The nanobody covered a patch of the bacterial glycine cleavage system H protein made of short strands, the loops beside them and helical segments, including one near the C-terminus. This surface mixed nonpolar and aromatic side chains with glutamines, serines and acidic groups. All structures and changes in binding described here came from computation, not from experiment.

Target sequence: MPDLSGMRFSQSHEWVKTDGDSATVGITEYAQSQLGDVIYLELPNVGQTLEQGGKLGVIESVKAASDLYSPVAGQVSEVNQELKEHPEYVNQDPYGKGWIIKLAGVKDNSALFDAKAYDAFVQGQSGS

Starting nanobody: QVQLVESGGGLVQAGGSLRLSCAASERNLTGLVMGWFRQAPGKEREFVAAIEWTSGSTDYADSVKGRFTISRDNNKNTISLQMNSLKPEDTAVYYCAAVFGFFARDSEEVYNHWGQGTQVTVSS

Co-folded model of the target and the binder:
């Protein structure tokens, strides 16, 4: 089981892990399981500025398409180019190889879920 | 939890128009998908339209494309369904529904917040 203790989570199911003023962003294990087999991602441009909750891209699966939103504000410093040829990394390793973007200049201006709170949020949303 | 309140249903002649509204209680709507489903007497509930709140991306059932328009009002935390060129076949109880996440928007099983419904009756 991956160690999620240093990560924060949004209600739109993105995770963020910060290191100084840098951050890495992807989608959660829950999100990839609900989305199904990922087939395509629309990635942002390096240099693009994102606001907290701003659209960072689109993810498509065999079942659905969804917008992706940044959990924190910052400037895109990297995109995971591997996902162009290997979108399945998002399913296989959502917290590792399935990372989507990296941001610079990150300031954490609002509360995000920690892992425990995110788990509780997901359990309540499942509704059965 | 998200609470949903529909309004705007009623009786209308065929060819007429109605506008439904649905208010959401949640303050932070990032990632919320909202939609409309309808159920005619004796039939299963069916998808009508959906909108992703942040992006404004929309989906429609084929039977309503060109006649119905779903929209959002960020200031009031509401979505609306403008229904034009109404037919007797559009008669149903219309339900507002919502979910946070990466789900198929036209599948009722993925929505976990539902309103109580509003009746639309289209007379010939």

Residues were numbered sequentially along each chain, not by an antibody scheme. At the start, the binder's CDR1 hydrogen-bonded to target Q11, and CDR2 met target D67 and Y69. CDR3 laid F100, F102 and F103 against the target and reached its Q125 with N112. Each mutant was compared with the parent sequence, meaning the best design up to that point.

The first mutant changed F to M at position 102 and F to G at position 103, and the predicted effect was strongly positive. Binder F102 had lain against target I27, A31, L35, S66 and L68, as well as H13 and E14. Methionine kept the first, largely nonpolar group and let go of H13 and E14. Binder F103 had rested on target Y30 and Q34, whereas glycine only grazed Q34 and A64. A flexible side chain beside a small neighbor may have settled more easily than adjacent rings, though neither mutation was tested alone. Both were carried forward.

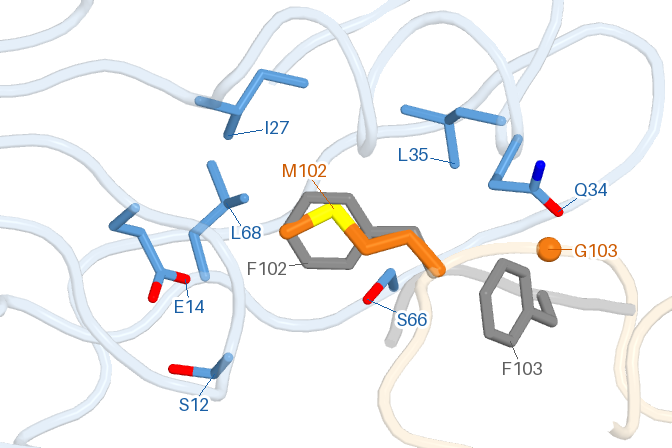
F to M at 102 and F to G at 103 near target I27, Q34, L35 and L68, with old side chains gray, new ones orange and target residues blue. Each close-up shows one of several predicted models, with close polar atoms joined by dashes; the text follows the consensus of the predictions, so the two can differ.

Changing S to T at position 57 and F to I at position 100 had a large negative predicted effect. No reliable binding pose emerged. Binder S57 had only brushed target D67, but F100 had packed against target Q11, F121 and Q125 while its backbone hydrogen-bonded to H13 and Q125. Losing that ring seemed the likelier cause.

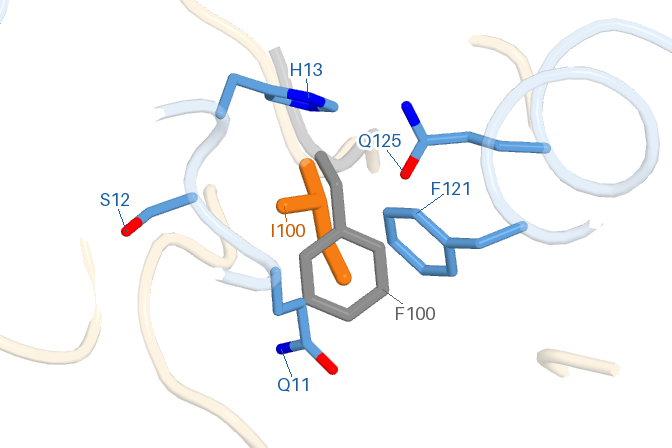
F to I at 100, with target Q11, H13, F121 and Q125.

For G to E at position 101 with H to Y at position 113, the predicted effect was sharply negative. Where glycine had skimmed target H13, glutamate hydrogen-bonded to target Y30 and leaned on Q34. Tyrosine largely gave up the histidine's packing on target Q125, which binder V99 now met. The new contacts did not explain the loss, although crowding in CDR3 was possible.

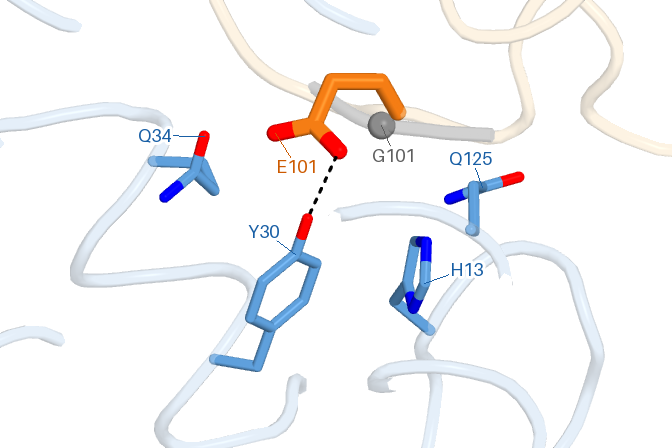
G to E at 101, with target H13, Y30, Q34 and Q125.

The next mutant combined F to V at position 100 with N to P at position 112, with a heavily negative predicted effect. The complex could not be modelled with confidence. Valine was probably too short to span target Q11, F121 and Q125, and proline constrained the backbone where binder N112 had lain against Q125.

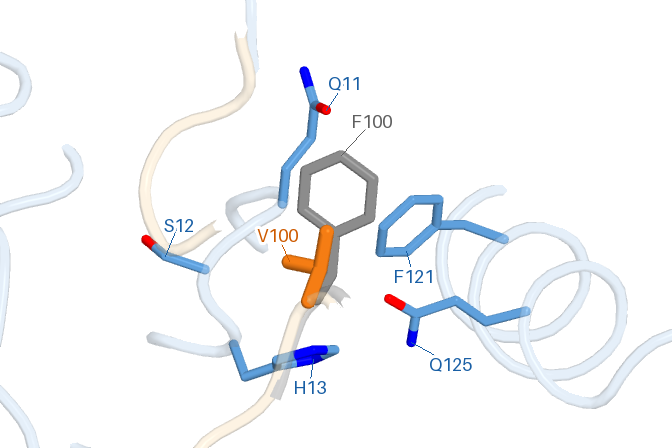
F to V at 100, with target Q11, H13, F121 and Q125.

A strongly negative effect was predicted for E to V at position 52 together with F to S at position 100. The binder's placement was again uncertain. Valine could not supply the hydrogen bond from binder E52 to target Y69, and serine offered little surface to replace the ring against target F121.

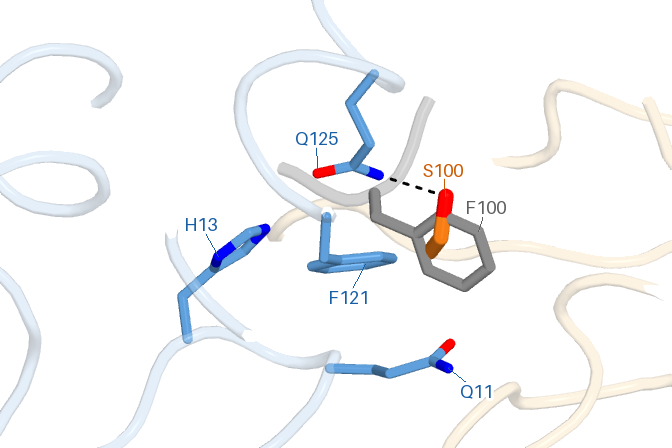
F to S at 100, with target Q11, H13, F121 and Q125.

With T to N at position 30 and S to V at position 57, the predicted effect was negative. Binder N30 preserved the backbone hydrogen bond to target Q11 and added nothing, while V57 lost the serine's faint contact with target D67. Such small differences did not clearly account for the result.

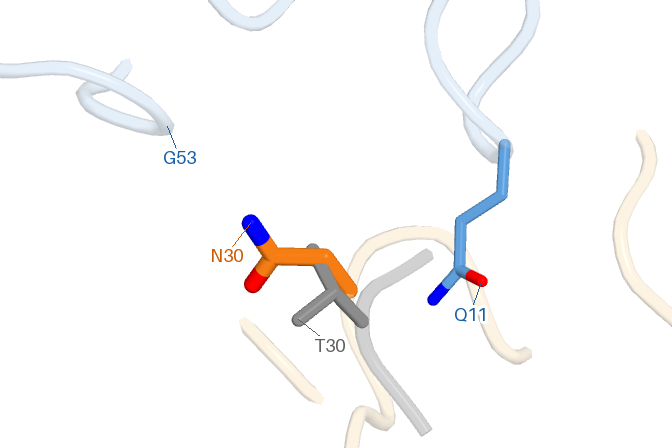
T to N at 30, with target Q11 and G53.

Mutating V to A at position 99 and N to D at position 112 had a negative predicted effect. Alanine lost the valine's light touch on target Q125, while aspartate packed there as asparagine had. Added negative charge may have suited this acidic target poorly, or the smaller residue may have supported CDR3 less well.

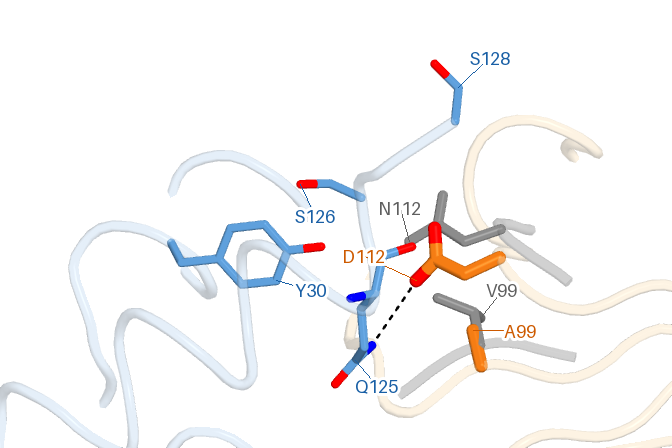
N to D at 112 and V to A at 99, with target Y30, Q125 and S126.

V to I at position 99 came next with G to P at position 101, and the predicted effect was very negative. No dependable pose was found. The original residues had only skirted target Q125 and H13, respectively, but they flanked binder F100, so extra bulk or a rigid proline might have distorted the loop around it.

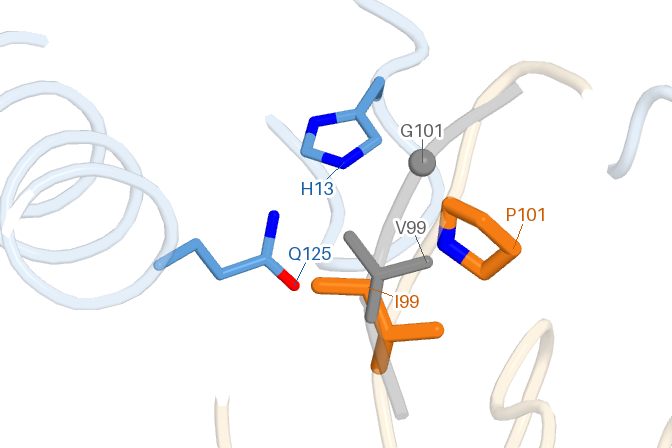
G to P at 101 and V to I at 99, with target H13 and Q125.

Pairing L to A at position 29 with V to I at position 99 gave a large negative predicted effect. The model again failed to place the binder convincingly. Binder L29 had scarcely reached target Q11 and may instead have braced CDR1. The isoleucine shared with the previous mutant was also suspect, but was never isolated.

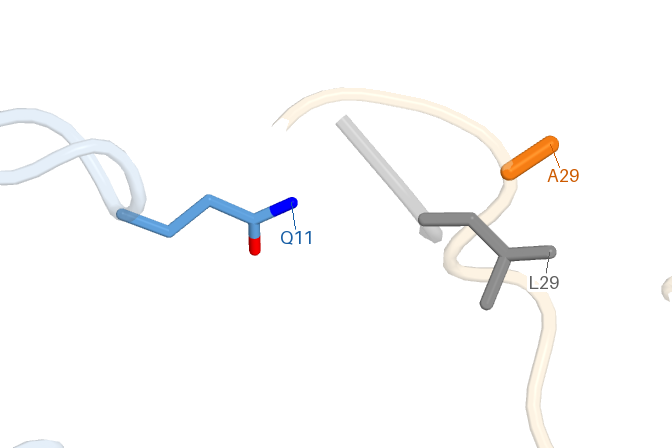
L to A at 29 beside target Q11, with the mutant laid onto the parent's pose.

For T to G at position 54 and N to H at position 112, the predicted effect was positive. Glycine surrendered most of the threonine's packing on target Y69, while binder E52 gained packing on target D67. Histidine stayed against target Q125, hydrogen-bonded to its backbone and extended to S126. Its polar ring plausibly suited this helix end, though the glycine might also have eased the CDR2 turn. This mutant became the parent sequence.

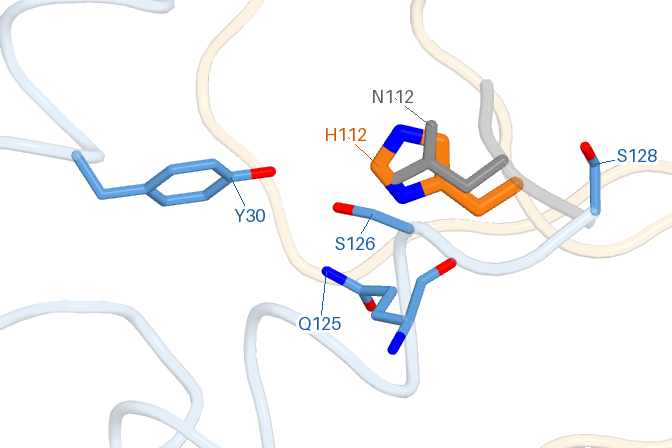
N to H at 112, with target Y30, Q125 and S126.

The predicted effect of G to A at position 54 and S to V at position 55 was negative. Alanine restored packing on target Y69, valine lay against target K55, D67 and Y69, and binder R105 gained a salt bridge to D67. However, the hydrogen bonds from binder S55 to D67 and, through the backbone, to Y69 disappeared. This suggested that polar pairing mattered more here than added packing.

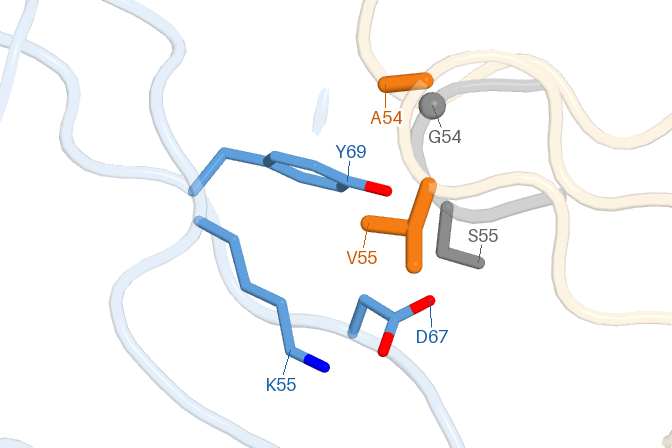
S to V at 55 and G to A at 54, with target K55, D67 and Y69.

Replacing G with P at position 103 and A with V at position 104 produced a strongly negative predicted effect. Both positions remained marginal, still grazing target Q34 and K63, respectively, but no longer A64. Binder M102 also lost a backbone hydrogen bond to target Q34, suggesting that the stiffer, bulkier pair had shifted the loop.

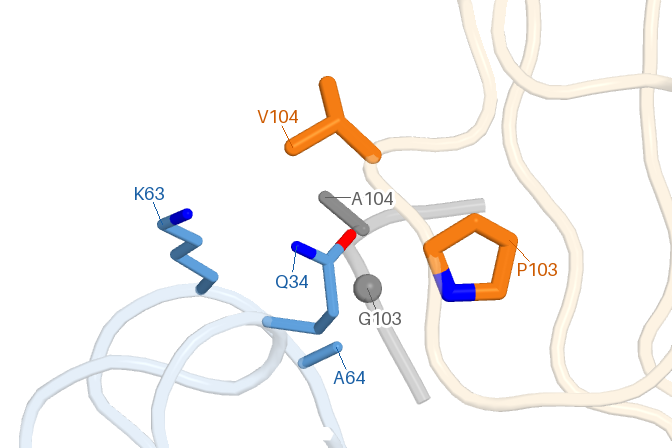
G to P at 103 and A to V at 104, with target Q34, K63 and A64.

T to Q at position 30 with E to D at position 52 had a positive predicted effect. Glutamine kept the backbone hydrogen bond to target Q11 and traded packing on Y69 for a hydrogen bond to S12, perhaps using reach that asparagine had lacked. Aspartate retained the hydrogen bond to target Y69 and shifted its packing from D67 onto that ring, though its charge remained near D67. Binder S55 gained packing on target D67, and M102 on target L68. Both mutations entered the parent sequence, with their separate contributions unresolved.

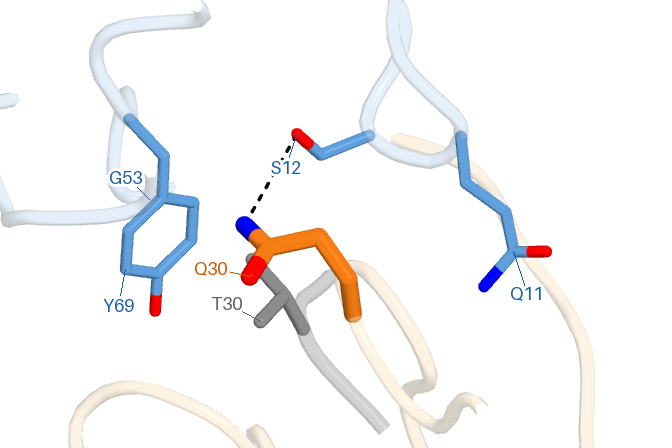
T to Q at 30, with target Q11, S12 and Y69.

When D was changed to R at position 52 and F to R at position 100, the predicted effect was severely negative. No trustworthy pose remained. Arginine at 52 might have complemented target D67, but any benefit was hidden by the accompanying loss of the binder's ring at 100, or by poor fit beside target Y69.

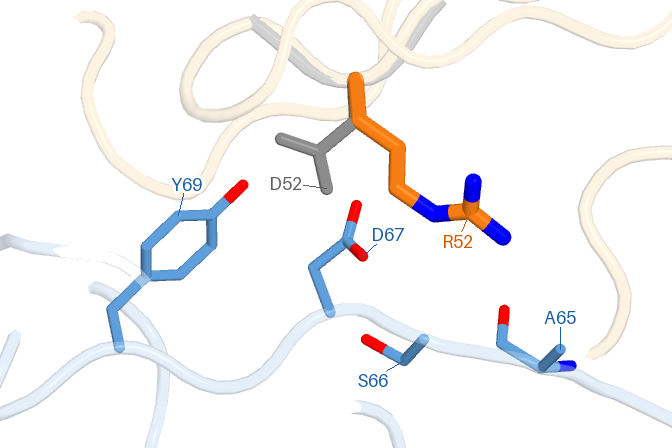
D to R at 52 near target S66, D67 and Y69, with the mutant laid onto the parent's pose.

L to M at position 29 with F to E at position 100 had a large negative predicted effect. Methionine, like leucine, hardly met target Q11. Glutamate kept the packing on Q11 and the backbone hydrogen bonds to target H13 and Q125, and added a hydrogen bond to Q125, but lost packing on F121 and Q125. Binder N28 gained a hydrogen bond to target Q11, while H112 left target S126. Extra polar contacts apparently could not replace the aromatic packing.

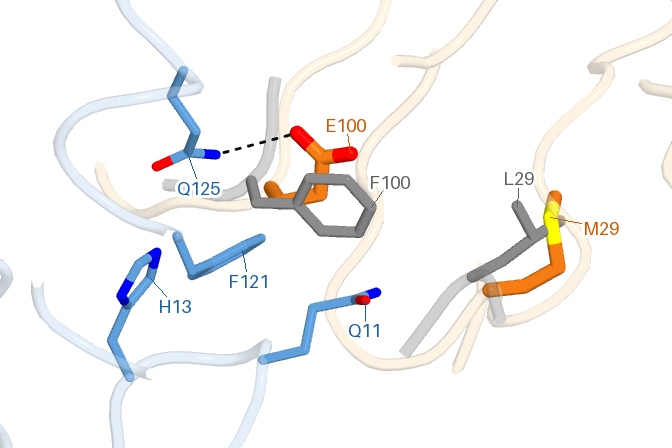
F to E at 100 and L to M at 29, with target Q11, H13, F121 and Q125.

The best design overall carried Q30, D52, G54, M102, G103 and H112. Its modelled interface was confident, and its predicted binding was far better than that of the starting nanobody.

Final sequence: QVQLVESGGGLVQAGGSLRLSCAASERNLQGLVMGWFRQAPGKEREFVAAIDWGSGSTDYADSVKGRFTISRDNNKNTISLQMNSLKPEDTAVYYCAAVFGMGARDSEEVYHHWGQGTQVTVSS

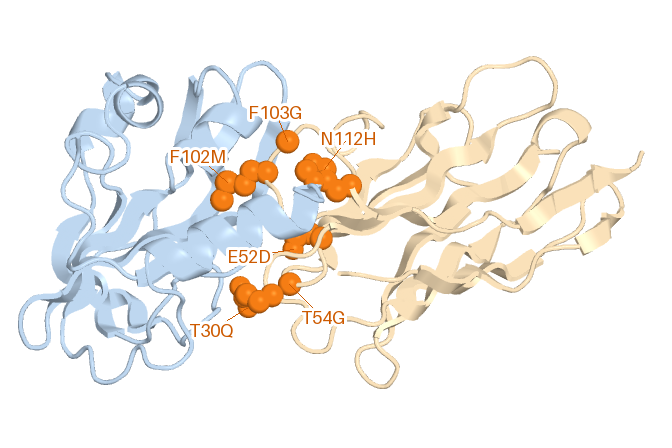
The final complex, with the target pale blue, the binder pale orange and side chains that differ from the start as orange spheres.

The predictions favored an interface carried by CDR3, with phenylalanine at binder position 100 against target Q11, F121 and Q125, and methionine at 102 against target I27, A31, L35 and L68. Around these they favored small residues at 101, 103 and 104, and histidines at 112 and 113 beside target Q125. In the other binder loops, they favored hydrogen-bonding groups: glutamine at 30 for target S12, aspartate at 52 for Y69, and serine at 55 for D67, next to glycine at 54.

They disfavored every mutant that replaced binder F100, put proline into CDR3, or altered L29, S57 or V99, as well as the one that made position 55 nonpolar. Because mutations always came in pairs, these preferences were inferences, with the need for F100 the most consistently supported.